# Fitting a minibinder to the strand edges of a LexA family protein

An exposed strand edge poses a double chemical problem. Its backbone offers hydrogen bonds only to a partner in the proper alignment, while the side chains around it, some oily and some charged, each need suitable company. Our target, a LexA family protein from Bacillota, presented such a site. All structures and binding outcomes here were computed from modelled complexes, not measured.

Target sequence: MIDGKTDNKRCVLSGARPSVQTKRIEKINPAFINTGICGVIPCGTPTEQNELIEEYVPLPVALFGEGDFFILRASGESMIDAGIHDGDLVVIRRDIEPRVGDIVAALVDNHESTLKTLYRDPEGKCVILHPENSTMDDIRVKDCVIQGVAVNVIKSLKRH

Starting minibinder: QRVIYIDERLPKRRRPLGDGRTLIERKLRFQLSPRRYINVDVRKIIDPNGNYREIIDISEEIR

The predicted pose of the binder on its target:
């Protein structure tokens, strides 16, 4: 479909079609994974699905690699010591095995997804979800749903 | 995990095409380093029935 705003005779397709530029622009692998951003679930309203898709973001494979992804919008302060702040977008990969020390997206009691560092009780009796915030206590549960492993944090540039 | 900066200050624009279709344009700019970006240019065209297609261009920009 031709965009009539900026170049109404131009057919814009994925690929290496050149354009007039004042900077060096290089076409790269055009593959992408259309990845949903999960929003914050309203307090006190449980759902069968913990995902509220706000929008989709095409994640370039050249930057993020291939994988089974979703994006969780960080809320609150529980991960500030890991550099994850309220409003950051955290890319979660579903198709790798979580390990002790990974930051994971977890569901506890079918509530909203939360980001925590994963540890296990030495005796293996419980899962420890550790906030990266020294003012907050660990969450200890017998079991929870680990939705995936955080592999990237997308932060907005400010004052540009 | 790796930190990636995104410049979302570029406006998301919505305008009619004059034939009942709507064009939505947006640009996502992921900063790899102070001079290197990956640009994702999205054009989404929505017909009056709500069906759509997207044209996505991905490029690296070095300043």
């Amino acid at each position: 479909m031709i965009d009539g705003k900026t170049d109404n005779k131009r057919c814009v397709l994925s690929g290496a079609r050149p354009s007039v530029q004042t900077k060096r622009i290089e076409k790269i692998n055009p593959a992408f994974i259309n990845t949903g951003i999960c929003g914050v679930i309203p307090c006190g309203t449980p759902t069968e699905q913990n995902e509220l898709i706000e929008e989709y973001v095409p994640l370039p494979v050249a930057l993020f690699g291939e994988g089974d992804f979703f994006i969780l919008r960080a809320s609150g302060e529980s991960m500030i010591d890991a550099g994850i702040h309220d409003g950051d977008l955290v890319v979660i990969r579903r198709d790798i095995e979580p390990r002790v020390g990974d930051i994971v997206a977890a569901l506890v009691d079918n509530h909203e997804s939360t980001l925590k560092t994963l540890y296990r009780d030495p005796e293996g009796k419980c899962v420890i979800l550790h906030p990266e915030n020294s003012t907050m206590d660990d969450i200890r549960v017998k079991d929870c749903v680990i939705q995936g492993v955080a592999v990237n944090v997308i932060k907005s540039l400010k004052r540009h | 995990q790796r930190v990636i900066y995104i410049d979302e200050r570029l406006p998301k624009r919505r305008r009619p095409l004059g034939d009942g279709r709507t064009l939505i344009e947006r640009k996502l700019r992921f900063q790899l380093s102070p001079r290197r970006y990956i640009n994702v240019d999205v054009r989404k065209i929505i017909d009056p029935n709500g069906n759509y297609r997207e044209i996505i261009d991905i490029s690296e920009e070095i300043r």

Initially, the binder's first strand paired with the target from Val151 to Leu157. Its third and fourth strands covered target Pro58, Pro60, Leu63 and Phe64, and its fifth reached target Phe32 and Glu26. Each round edited the parent, meaning the best design so far.

## The first strand and the face of the sheet

Round 1 put arginine in place of binder Tyr5 and histidine in place of Phe30. Compared with the parent, this binder showed a loss of predicted affinity. Tyr5 had rested against target Lys155 and Leu157, and Phe30 against target Pro60, Leu63 and Phe64. The variant could not be placed reliably, perhaps because both replacements were too polar for those surfaces, and it was dropped.

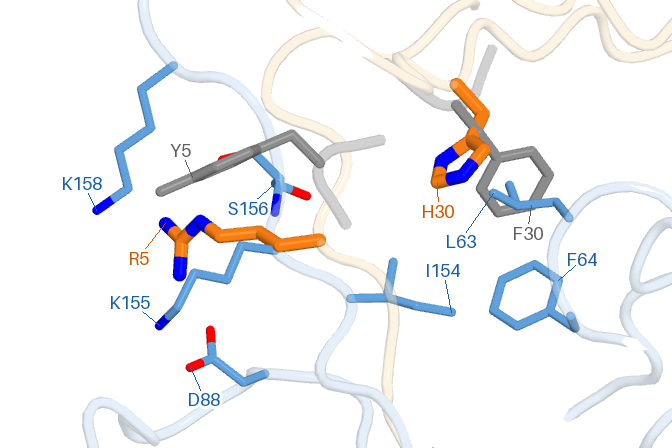
Arginine in place of binder Tyr5 and histidine in place of Phe30, overlaid on the parent's pose, with old side chains gray, new ones orange and target residues including Leu63, Phe64 and Lys155 blue. Throughout, dashed lines are the polar contacts of just the one model drawn; the discussion ignores those that don't recur across predictions.

Round 2 tried glutamine in place of binder Leu32, which our calculations indicated strongly favored complex formation. This third-strand leucine had packed against target Leu63, whereas glutamine only grazed it. The binder shifted, and its Tyr52 gained contact with target Leu13 and Ser14 and backbone bonding with Gly15. The benefit probably came from this new seating more than from any grip by glutamine. The variant became the parent.

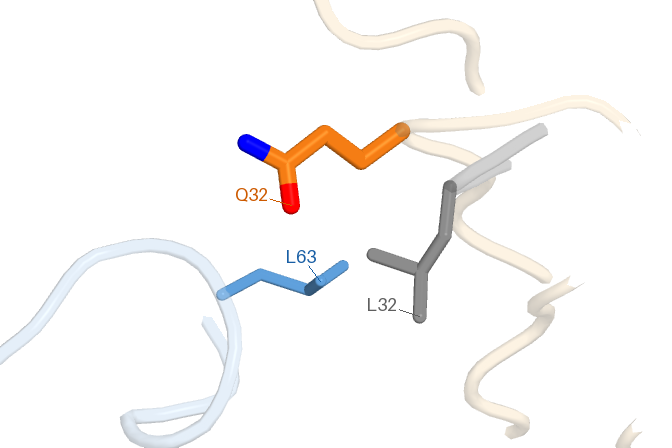
Glutamine in place of binder Leu32 beside target Leu63, with the old binder laid onto the new pose.

Round 3 put arginine in place of binder Tyr52, and the predicted effect was to weaken binding. Tyrosine had lain along target Leu13 to Ala16, but arginine found no lasting partner. The pose moved, and binder Glu54 and Ile56 lost their backbone bonds to target Leu13 and Cys11. The ring apparently helped hold the fifth strand down, and it stayed.

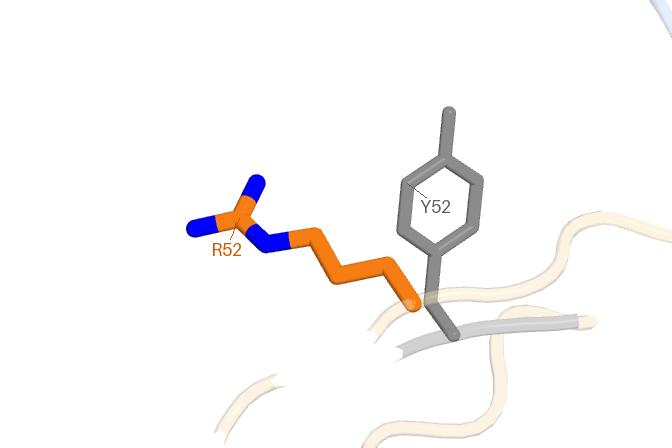
Arginine in place of binder Tyr52, with the old binder laid onto the new pose.

With proline in place of binder Ile6 in round 4, the complex was expected to be far less stable. Ile6 had touched target Ile154 and made backbone bonds with Lys155 and Leu157. Proline has no amide hydrogen to donate and fits strands poorly, which may explain why no convincing pose emerged. The edit was discarded.

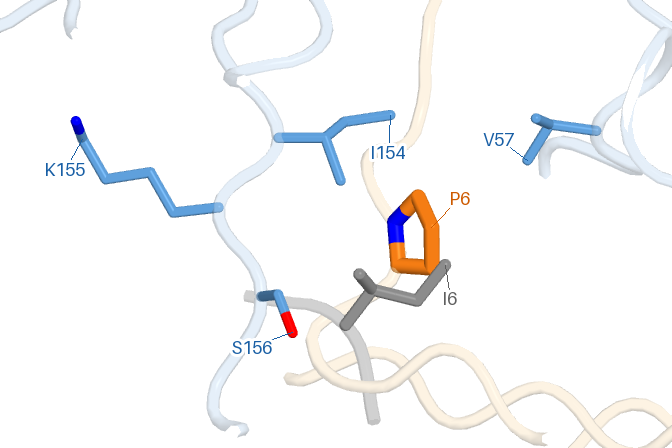
Proline in place of binder Ile6, overlaid on the parent's pose near target Val57, Ile154, Lys155 and Ser156.

## Along the fourth and fifth strands

Round 5 put glutamate in place of binder Ile38 and serine in place of Ile55. Relative to the parent, predicted affinity was about unchanged. Glutamate still met target Pro60, Ala62 and Leu63, plausibly through its carbon stem, while serine only brushed target Arg10, where isoleucine had packed. Target Pro58 lost binder Leu28 but gained Ile56, so small changes may have cancelled. Neither edit was kept.

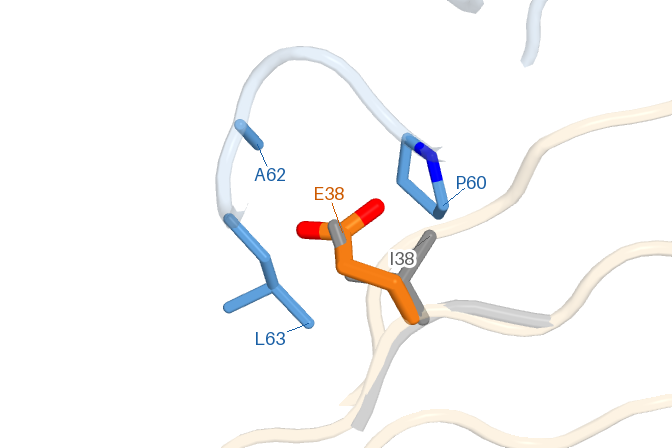
Glutamate in place of binder Ile38, with target Pro60, Ala62 and Leu63.

In round 6, threonine in place of binder Ser59 was calculated to be roughly neutral toward complex formation. Serine had skimmed the target loop from Thr6 to Asn8, and threonine hydrogen bonded to Asn8. Such a bond may be worth little when water can supply the same thing. The parent stood.

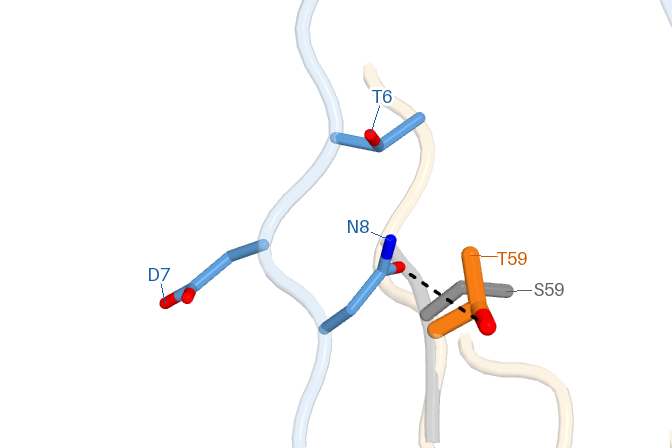
Threonine in place of binder Ser59, near target Thr6, Asp7 and Asn8.

Round 7 combined leucine in place of binder Asp7 with isoleucine in place of Val40, and their effect was to weaken modelled binding greatly. Asp7 had lightly touched target Leu157, and Val40 had sat on target Pro58 and Pro60. With no dependable pose for the variant, contacts could not identify the cause. Both edits were dropped.

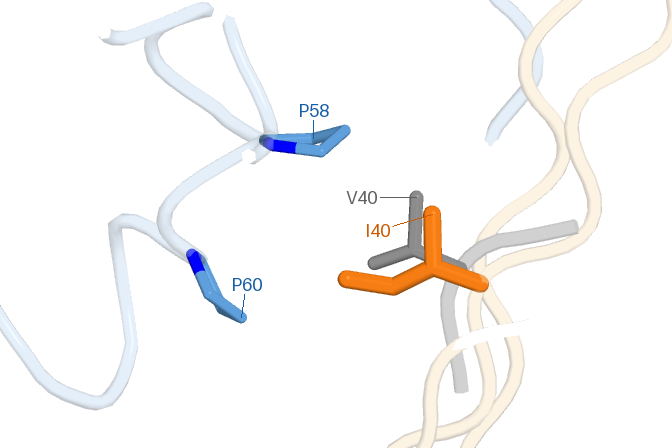
Isoleucine in place of binder Val40, with target Pro58 and Pro60.

Once the binder acquired threonine in place of Ile55 and tyrosine in place of Ile58 in round 8, the complex was predicted to be more stable. Threonine preserved the contact with target Arg10. Tyrosine kept the backbone bonding to target Lys9 and the packing against Ala31 and Phe32, and also lay against Lys9 and Arg10, whose long carbon stems can suit an aromatic ring. Binder Val40 moved from the target prolines to Phe32, and binder Glu54 hydrogen bonded to target Asn34. The edits were carried forward together, their separate shares unknown.

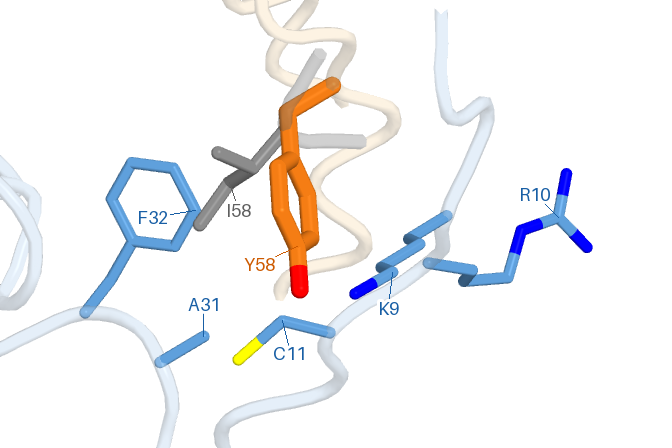
Tyrosine in place of binder Ile58, among target Lys9, Arg10, Cys11, Ala31 and Phe32.

## The paired edges on either side

Round 9 put lysine in place of binder Tyr5 and aspartate in place of Glu60. Against the new parent, this binder showed a large loss of computed affinity. Lysine kept tyrosine's contact with target Leu157 but not with Lys155, possibly through charge repulsion, which would also fit arginine in round 1. Position 60 traded a faint touch on target Thr6 for one on Ala62, and binder Tyr58 left target Arg10. The pair was rejected.

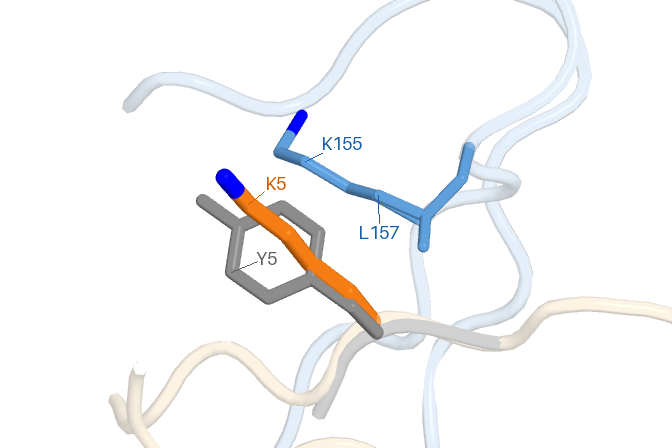
Lysine in place of binder Tyr5, beside target Lys155 and Leu157.

Round 10 tried leucine in place of binder Ile6 and tyrosine in place of Arg26, which our calculations indicated strongly disfavored complex formation. Leucine retained isoleucine's packing and backbone bonds, and tyrosine, like arginine, just reached target Tyr56. The pose shifted, but the local contacts did not explain the loss. Neither edit advanced.

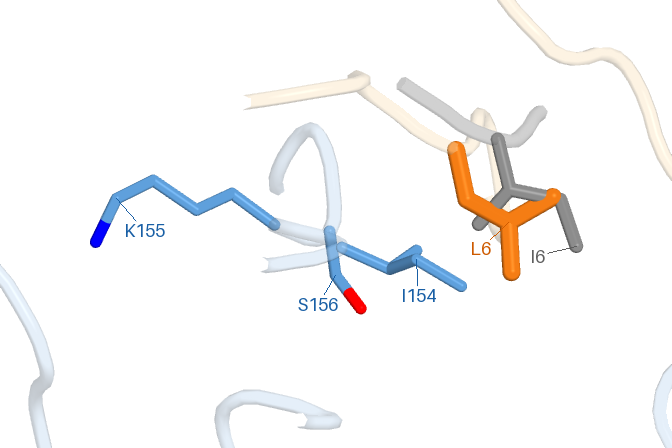
Leucine in place of binder Ile6, with target Ile154, Lys155 and Ser156.

Round 11 put tryptophan in place of binder Tyr58 and arginine in place of Ser59, with the predicted effect of weakening binding. Tryptophan kept tyrosine's partners and added target Cys11, while arginine gave up serine's packing on target Asn8 and barely reached Asp7. Either the bulkier ring or the lost loop contact could have been responsible. The parent remained.

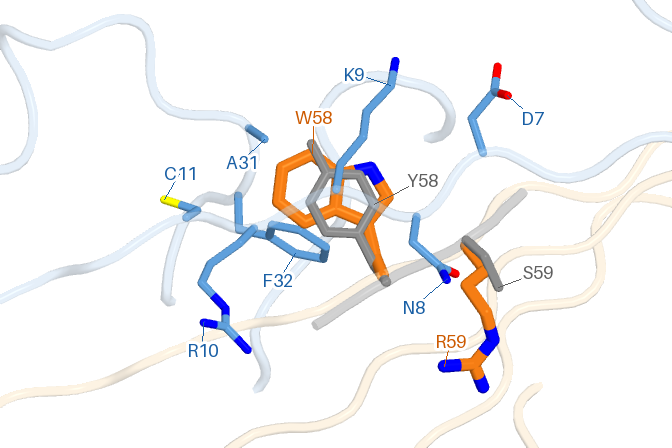
Tryptophan in place of binder Tyr58 and arginine in place of Ser59, with target Asp7 through Cys11, Ala31 and Phe32.

With alanine in place of binder Ile4 and phenylalanine in place of Tyr52 in round 12, the complex was expected to be less stable. Alanine still touched target Phe64, phenylalanine still lay on target Ser14 and Gly15, and both kept their backbone bonds. Alanine may have buried less oily surface, or the tyrosine hydroxyl may have mattered, but the contacts did not settle it. Both edits were set aside.

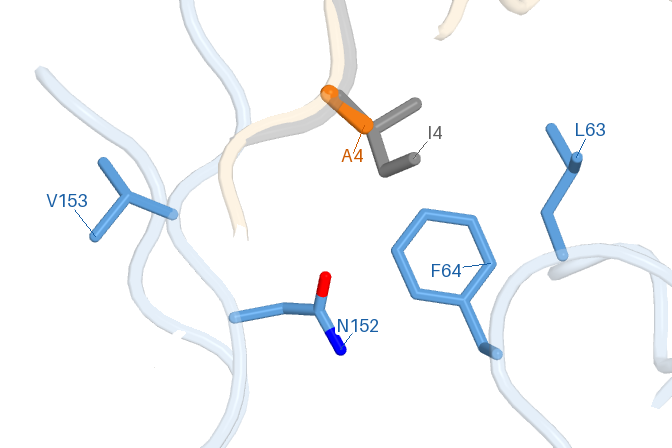
Alanine in place of binder Ile4, near target Leu63, Phe64, Asn152 and Val153.

Round 13 put glutamate in place of binder Lys12 and isoleucine in place of Tyr58. Compared with the parent, the variant lost predicted affinity. The loop lysine had grazed target Glu54, whereas the like-charged glutamate made no steady contact. Isoleucine held only target Phe32, losing the backbone pairing with Lys9, and in the shifted pose binder Tyr52 came away from target Ser14 and Gly15. The fifth strand seemed to have slipped, and the edits were dropped.

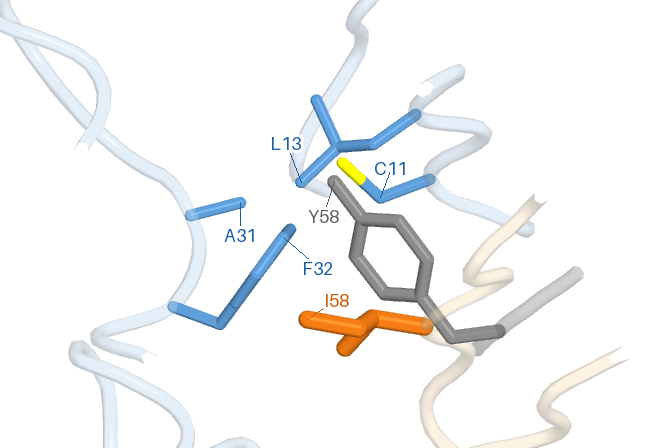
Isoleucine in place of binder Tyr58 near target Cys11, Leu13, Ala31 and Phe32, with the old binder laid onto the new pose.

In round 14, leucine in place of binder Asp7 and glutamine in place of Glu60 were calculated to disfavor complex formation sharply. Leucine made looser contact with target Leu157 than aspartate had. Position 60 left target Thr6 to pair with the backbone of target Glu26, as in the starting design, while binder Tyr52 again lost target Ser14 and Gly15. This suggested a slide toward the earlier alignment. The parent was retained.

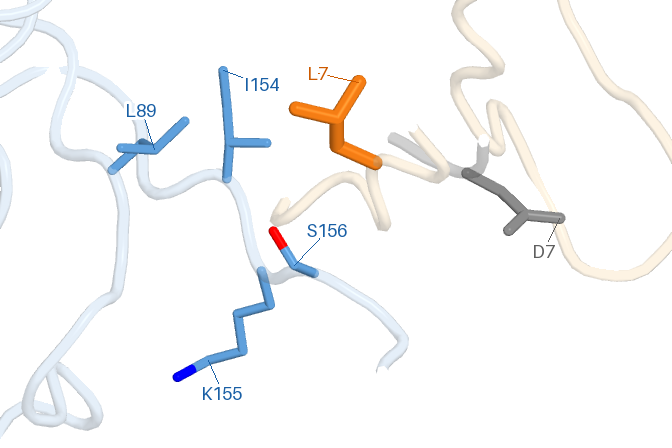
Leucine in place of binder Asp7 near target Leu89, Ile154, Lys155 and Ser156, with the old binder laid onto the new pose.

## Around target Pro58 and Leu13

Round 15 put tyrosine in place of binder Arg26 and alanine in place of Glu61, and the predicted effect was to strengthen binding. Arginine had only skirted target Tyr56, but tyrosine settled against target Pro58, a common pairing of aromatic and proline rings. Alanine, like glutamate, hardly touched target Thr6. The ring contact was a plausible contributor, though removing a charge at position 61 could also have helped. Since round 10 had put the same tyrosine into the same parent, suspicion for that loss fell on Leu6 or the combination. This variant became the parent.

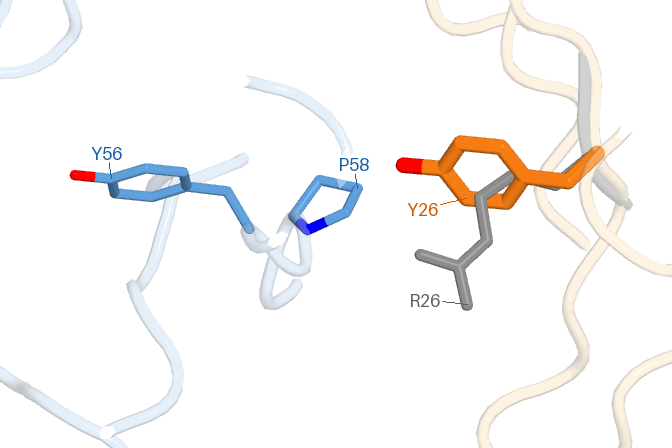
Tyrosine in place of binder Arg26, with target Tyr56 and Pro58.

Given tyrosine in place of binder Gln31 and glutamate in place of Tyr52 in round 16, the complex was predicted to be far less stable. Position 31 still met target Leu157, but glutamate lost tyrosine's hold on target Ser14 and Gly15. The binder shifted, pulling its Tyr26 off target Pro58 and its Val40 off target Phe32. As in round 3, a charged chain seemed a poor substitute for the ring at position 52. Neither edit was kept.

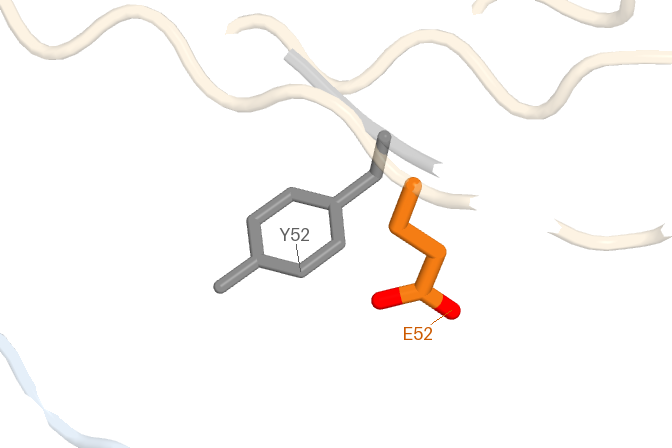
Glutamate in place of binder Tyr52, with the old binder laid onto the new pose.

Round 17 put valine in place of binder Ile38 and leucine in place of Glu54. This binder showed lower predicted affinity than the parent. Valine still reached target Pro60 and Leu63. Leucine kept the packing and backbone pairing with target Leu13 but could not reproduce glutamate's hydrogen bond to target Asn34. Binder Tyr26 and Gln32 also lost their packing on target Pro58 and Leu63, respectively, so the cost may have been spread out. The variant was dropped.

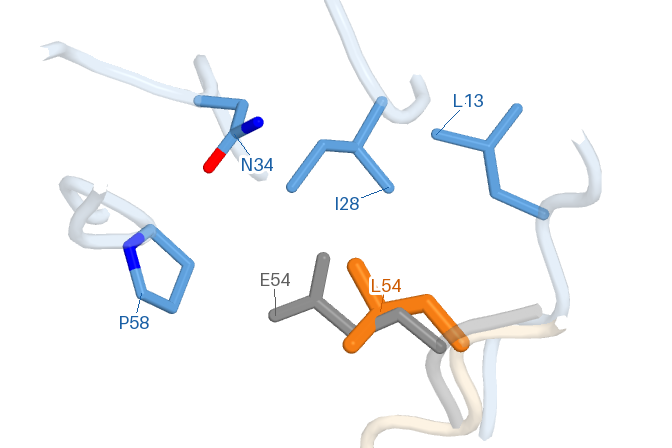
Leucine in place of binder Glu54, among target Leu13, Ile28, Asn34 and Pro58.

## The interface as a whole

The best design came from round 15 and was predicted to bind far better than the start, with a confidently modelled interface. It carried tyrosine in place of Arg26, glutamine in place of Leu32, threonine in place of Ile55, tyrosine in place of Ile58 and alanine in place of Glu61.

Final sequence: QRVIYIDERLPKRRRPLGDGRTLIEYKLRFQQSPRRYINVDVRKIIDPNGNYRETIDYSEAIR

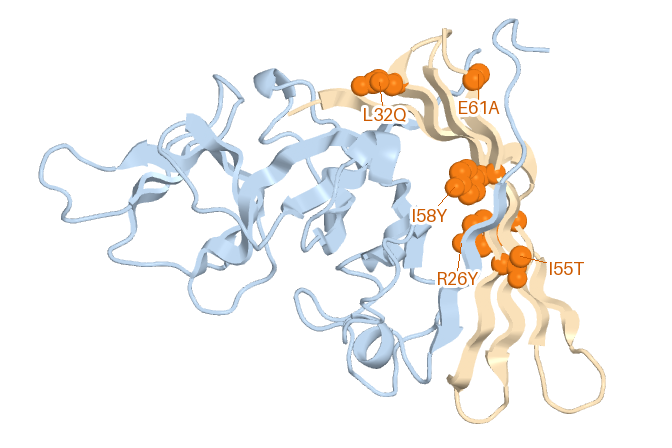
The final complex, with the target pale blue, the binder pale orange and side chains that differ from the start as orange spheres.

The predictions favored a binder that paired with the target at both edges. Binder Arg2, Ile4 and Ile6 bonded to the target backbone from Val151 to Leu157, with branched hydrophobic side chains at positions 4 and 6 and tyrosine between them. Binder Tyr52, Glu54, Ile56 and Tyr58 followed the target from Gly15 back to Lys9. That strand did best with tyrosines at 52 and 58, a hydrogen-bonding side chain at 54 and an oily one at 56. Between the edges, binder Tyr26, Phe30 and Ile38 covered the hydrophobic patch around target Pro58 and Pro60, while position 32 did much better as glutamine than as leucine.

The clearest things to avoid were proline at binder position 6 and charge at 52. Paired edits also cast doubt on positive charge at 5, leucine at 6, 7 or 54, and a very small residue at 4. Throughout, the predictions rewarded keeping both strand pairings seated more consistently than adding an isolated contact.